# Side-chain replacements in a nanobody against an ABM domain-containing protein

The target was an ABM domain-containing protein from Actinomycetes.

Target sequence: MIIVAGHLLVDRHARAGYLDGCRAVVEQARAAEGCLDFAISPDLLDDGRINVYERWRDADSLHAFRGSGPSDEQSGEIASADVREFDTDAGRPAGG

Starting nanobody, numbered sequentially along its chain: QGQLVESGGGLVQPGGSLRLSCADAGSLDYFLSYAWYRQAPGKERELVARIAAYNFKSYADFVKGRFTISRDNAKSTLYLQMNSLKPEDTAMYYCARLVGEEGEIYAYWGQGTRVTVSA

Computed backbone of the complex, before any changes:
């Protein structure tokens, strides 16, 4: 299983528009074979930060999704990214 | 990310096509922005096309559907497919890795590849 997690930085005045443009990506990902979870979310405290969380069954599923993607133009722009991939097991419920 | 190296430039007749390649010596990052710029003699560099996270793309108005940016992360290569070339497309073409900060965008350039469009 692969977890993809981290954050993106954008111009704080452009974040809302960028996130609106990402709706199609989230829909495509959640419908993709092997996607177990997918979220792109505004950070609670930093107006220019977007948090990324993805969970994929295997590397093949992740790479197939990344080989696709929206062909539509989006004017939004990522300033920088710190997003990492982690090979993991299925894990256990954290709430106990 | 490593040094960017462009290739695929050359001489072509008007209406012709070229495919430019940009190899990243390290690896392309799916979440970072990459772009093609061009610079004609005596002019400033200008953005041609940009590709960002999730393969979002944008193009300069003068492209008018003639060029397509893409990337192959497995091959660590950025592409610019240029169709219906015109003499005004004659320029040095550079690929760049884009880093944004406080509303400013900074570009880290390759060496460039020359495109000449003439009869």
């Amino acid at each position: 299983m692969i977890i993809v997690a981290g954050h993106l930085l954008v111009d704080r005045h452009a974040r809302a528009g960028y996130l609106d443009g990402c709706r199609a990506v989230v829909e495509q990902a959640r419908a993709a074979e092997g996607c177990l979870d997918f979220a792109i979310s505004p950070d609670l405290l930093d107006d220019g930060r977007i948090n990324v969380y993805e969970r994929w069954r295997d590397a093949d599923s992740l790479h197939a999704f990344r080989g696709s993607g929206p062909s539509d133009e989006q004017s939004g722009e990522i300033a920088s990214a710190d997003v990492r991939e982690f090979d993991t097991d299925a894990g256990r419920p954290a709430g106990g | 990310q490593g040094q960017l190296v462009e290739s695929g430039g050359g001489l072509v007749q008007p209406g012709g096509s070229l495919r430019l390649s940009c190899a990243d010596a390290g690896s392309l990052d799916y979440f970072l922005s990459y772009a093609w710029y061009r610079q004609a003699p005596g002019k400033e560099r200008e953005l041609v096309a940009r590709i960002a996270a999730y393969n979002f793309k944008s193009y300069a108005d003068f492209v008018k559907g003639r060029f397509t940016i893409s990337r192959d992360n497995a091959k660590s290569t950025l592409y610019l497919q240029m169709n219906s070339l015109k003499p005004e497309d004659t320029a040095m073409y550079y690929c760049a890795r884009l880093v944004g900060e406080e509303g400013e965008i900074y570009a880290y350039w390759g060496q460039g590849t020359r495109v000449t469009v003439s009869a």

Every structure and outcome described here was computed, and none was measured.

## CDR2, CDR3 and the target's 66–80 stretch

The first candidate was R50W+N55Y, both in the binder's CDR2. R50 had formed a salt bridge with target E77, while N55 only grazed target R66 and P70. The variant's predicted affinity fell below that of the starting design, which was retained. No reliable pose emerged, so neither replacement could be singled out as the cause.

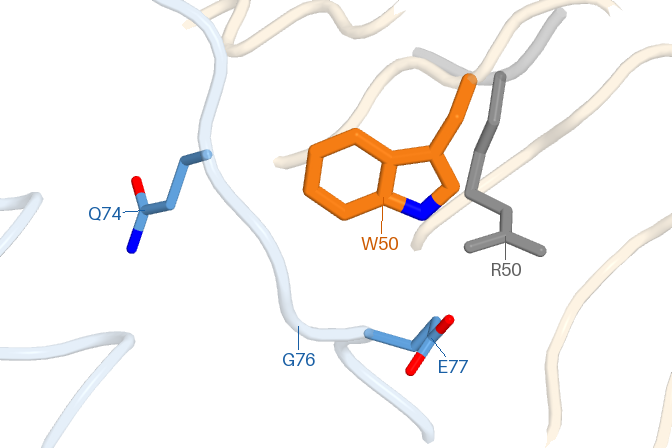
R50W beside target Q74, G76 and E77, with the old side chain gray, the new one orange and target residues blue. In every panel, a dashed line is a polar contact in that particular model; only those that persist from model to model count as bonds in the text.

K57R altered a CDR2 lysine that lightly touched target D72, E73 and Q74. Its computed effect on complex formation was negligible, and it was not kept. The arginine also brushed target P70 and S71, but exchanging one positive side chain for another apparently left this contact marginal.

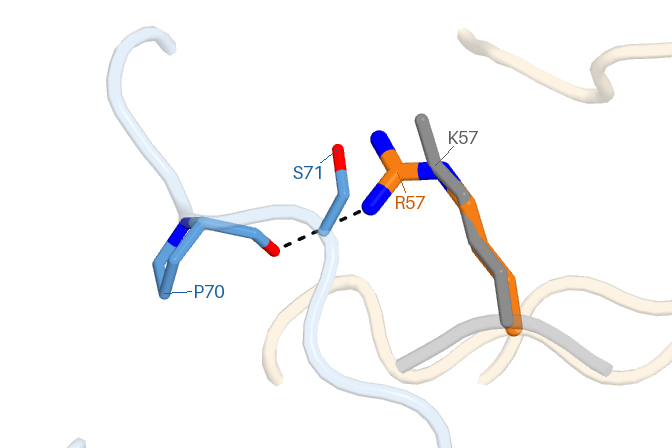
K57R with target P70 and S71.

E102G removed a CDR3 side chain that had no stable partner on the target. Adding it was expected to leave binding unchanged, so the starting design stood. The glycine made glancing contact with target D11, and contacts gained and lost elsewhere brought no net benefit.

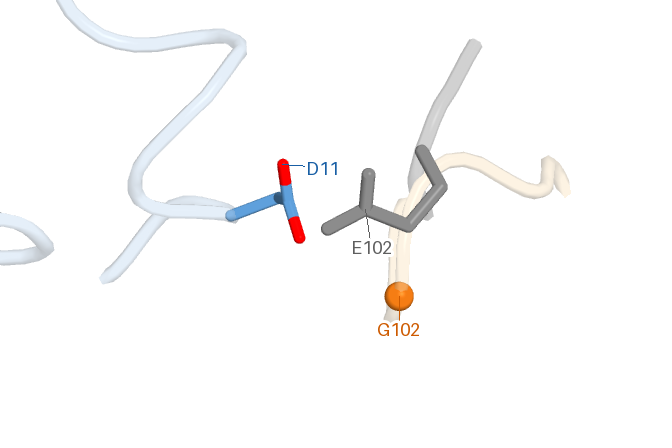
E102G near target D11, with the old binder superimposed on the new pose.

R50P+G100S replaced the arginine paired with target E77 and a CDR3 glycine whose backbone hydrogen-bonded to that of target A79. Predicted affinity stayed about level, and the pair was dropped. P50 lost touch with the target, S100 skimmed target S80, and binder F56 gained contact with target Y18. Either the salt bridge was dispensable here or other changes offset its loss.

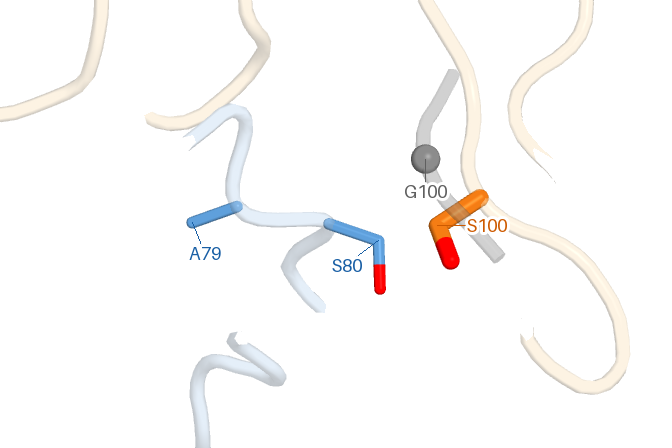
G100S with target A79 and S80.

G100A added a methyl group to that same glycine beside target A79. The modelled consequence was a gain in binding, making this the best design so far. A100 rested against target S80, and binder R50, L98 and I105 gathered around target I78, although the salt bridge to target E77 disappeared. Better burial of the hydrophobic isoleucine may explain the gain.

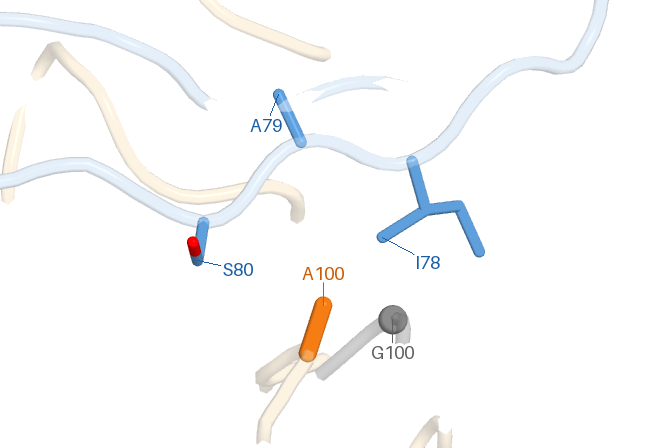
G100A with target I78, A79 and S80.

## CDR2 and the surface around target V25

Y54W, made with A100 in place, enlarged a CDR2 aromatic residue lying against target V25 and I40. It was predicted to tighten binding, and Y54W+G100A became the best design so far. The tryptophan kept those partners, reached target L8, F38 and V52, and hydrogen-bonded to the target's E54. Its larger indole ring probably covered these nonpolar strand residues more fully while offering an NH to the glutamate. In CDR1, F31 and L32 gained contact with target A81 and I78, respectively, and S33 hydrogen-bonded to target E77.

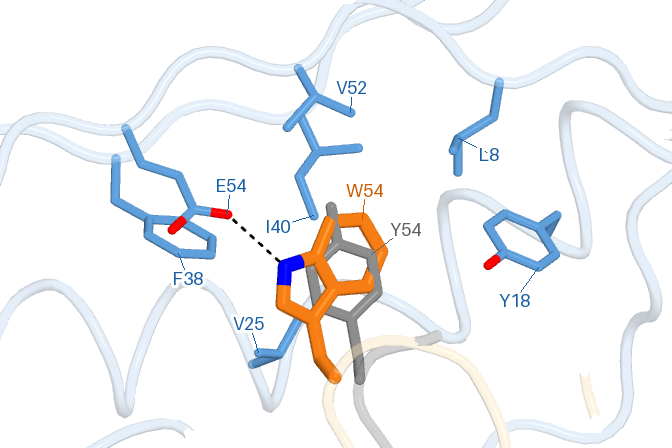
Y54W among target L8, Y18, V25, F38, I40, V52 and E54.

F56I replaced a CDR2 ring that contacted target V25, P70, D72, E73 and Q74. Computed affinity remained close to that of the best design so far, and F56 was retained. Isoleucine kept all those partners except E73, and binder K57 gained backbone hydrogen bonds with target P70 and D72. Hydrophobic bulk seemed sufficient here without aromaticity.

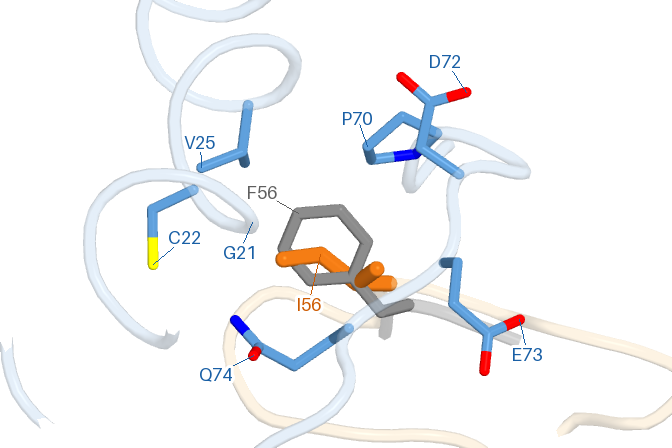
F56I with target G21, C22, V25, P70, D72, E73 and Q74.

R50S shortened an arginine that now touched target S75, hydrogen-bonded to the backbone of target Q74 and G76, and again formed a salt bridge with target E77. The predicted result was a loss of binding strength, and the candidate was discarded. Serine made no lasting contact, the pose shifted, and the CDR1 contacts gained with W54 vanished. Arginine probably helped hold this particular pose, though the neutral R50P+G100S result suggested that its value depended on context.

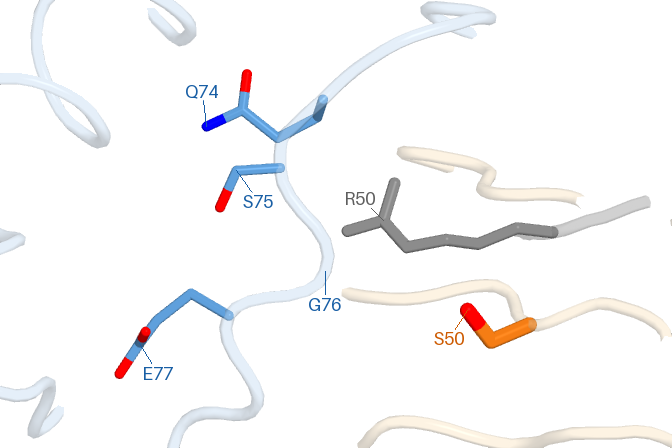
R50S with target Q74, S75, G76 and E77.

## CDR1 and the contacts with target I78 and R66

L32G removed the CDR1 side chain that leaned on target I78. This replacement was expected to weaken binding and was not carried forward. Glycine had no steady partner, the binder moved, and its F31 lost contact with target L8 and A81. The leucine may have both supplied hydrophobic contact and positioned its neighbors, which a flexible glycine would do poorly.

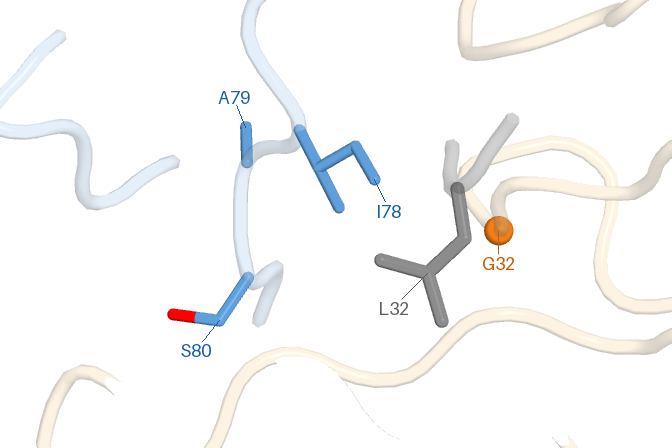
L32G with target I78, A79 and S80.

D29Q+Y30E changed adjacent CDR1 residues: D29 had grazed target A81, and Y30 had lain against target R66. Predicted affinity sank far below that of the best design so far, and the pair was rejected. E30 formed a salt bridge with target R66, but Q29 had no stable contact, and binder F31, L32 and S33 each lost an interaction. The new charge pair evidently did not compensate, although the replacements' separate effects were unresolved.

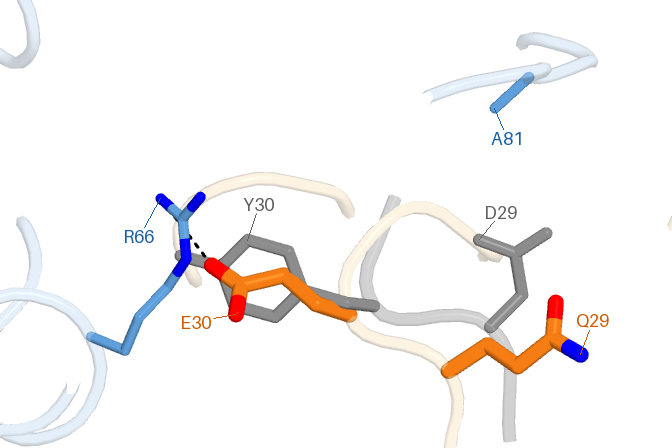
D29Q+Y30E with target R66 and A81.

N55Q lengthened a CDR2 amide that hydrogen-bonded to the backbone of target R66. Its computed effect on complex formation was unfavorable, so N55 stayed. Glutamine preserved the bond and added contact with target S68, leaving the loss unexplained by the contacts.

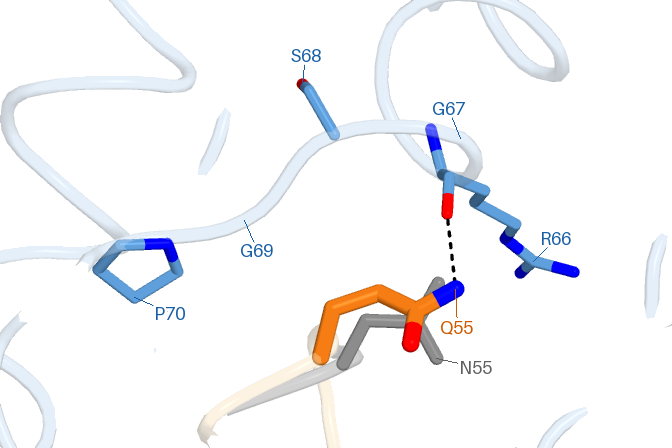
N55Q with target R66, G67, S68, G69 and P70.

## The binder loops along target R66 to A79

F56M+A100G replaced the ring between target V25 and the P70–Q74 loop, together with an alanine that now touched target E77 and I78 and hydrogen-bonded to the latter's backbone. Adding the pair was predicted to make little difference to binding, and it was set aside. Methionine kept the same partners as isoleucine had, while G100 made backbone hydrogen bonds with target I78 and A79. Both positions seemed tolerant of these changes, though opposing effects could have cancelled.

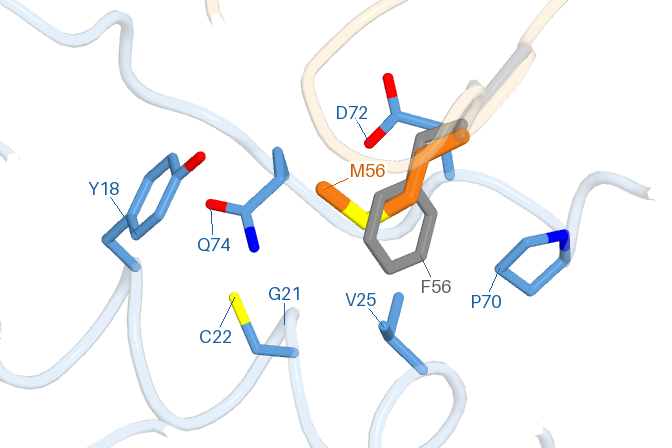
F56M with target Y18, G21, C22, V25, P70, D72 and Q74.

L98R placed a positive charge where a CDR3 leucine met target E77. Modelled affinity held level with the best design so far, which was kept. Arginine formed a salt bridge with that glutamate, but binder F31, S58 and V99 lost contacts. Those losses, or the cost of stripping water from the charges, may have offset the bridge.

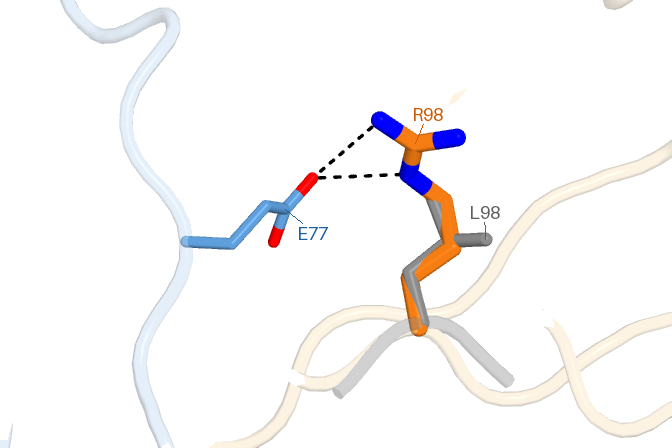
L98R with target E77.

Y30N put a small amide in place of the CDR1 ring beside target R66. The predicted consequence was a large loss in binding, and Y30 was retained. Asparagine still touched the arginine, but binder F31, L32 and S33 lost the same interactions as with D29Q+Y30E. The broad tyrosine ring, well suited to lying against arginine, probably helped seat the rest of CDR1.

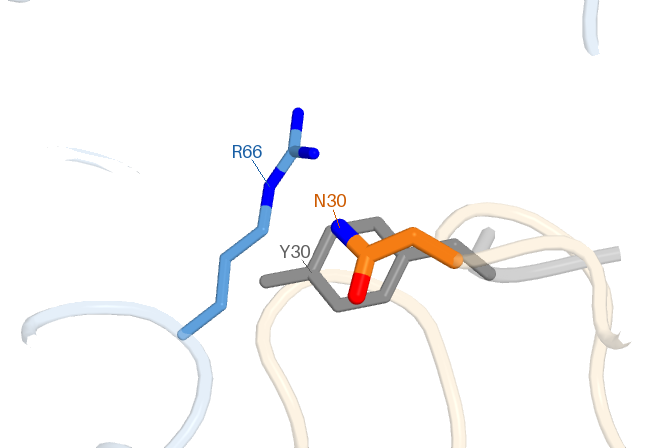
Y30N with target R66.

L98V shortened the CDR3 leucine next to target E77. It was expected to leave binding much the same and was not adopted. Valine maintained the contact, although binder V99 lost its own with target A79. As with arginine, position 98 appeared undemanding.

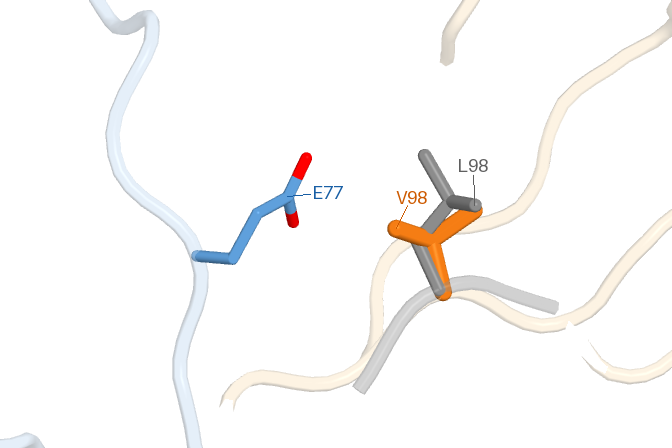
L98V with target E77.

A100G+E101L replaced the alanine adjoining target E77 and I78 and a CDR3 glutamate with no persistent target contact. The variant's predicted affinity rose above that of the best design so far, and it was adopted. G100 preserved the backbone hydrogen bond with target I78, while L101 settled against target A79. This added hydrophobic contact was a plausible cause, but E101L was never tried alone, so the gain belonged to the pair.

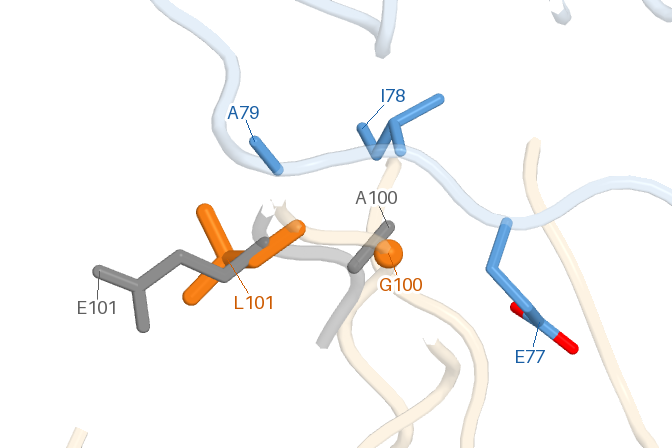
A100G+E101L with target E77, I78 and A79.

## The interface as a whole

The best design overall was Y54W+E101L, position 100 having returned to glycine. Its predicted binding was far better than that of the starting design, and its interface was modelled with moderate confidence.

Final sequence: QGQLVESGGGLVQPGGSLRLSCADAGSLDYFLSYAWYRQAPGKERELVARIAAWNFKSYADFVKGRFTISRDNAKSTLYLQMNSLKPEDTAMYYCARLVGLEGEIYAYWGQGTRVTVSA

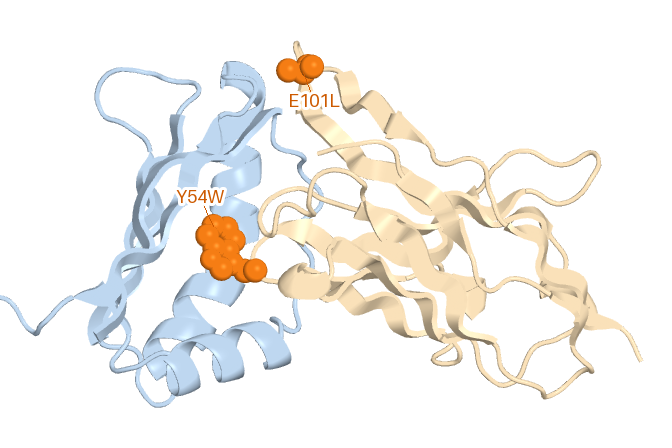
The final complex, with the target pale blue, the binder pale orange and the Y54W and E101L side chains as orange spheres.

The predictions favored a binder with tryptophan at position 54, covering the target's nonpolar patch of L8, V25, F38, I40 and V52, and tyrosine at position 30, against target R66. Around these, they preferred leucine at 32 for target I78, the short amide of asparagine at 55 and, once W54 was present, arginine at 50 for the target's Q74–E77 loop. Binder F31 added hydrophobic contact but was never varied. In CDR3, the favored combination was a small, backbone-bonded residue at 100 with leucine at 101. Binder position 56 accepted other hydrophobic side chains, and 57, 98 and 102 tolerated the replacements tried.

The predictions argued against trading binder Y30 for a smaller polar residue, cutting L32 to glycine or R50 to serine, and lengthening N55. Candidates with new salt bridges at the replaced residue brought no predicted gain in binding, whereas every improvement came with added nonpolar contact.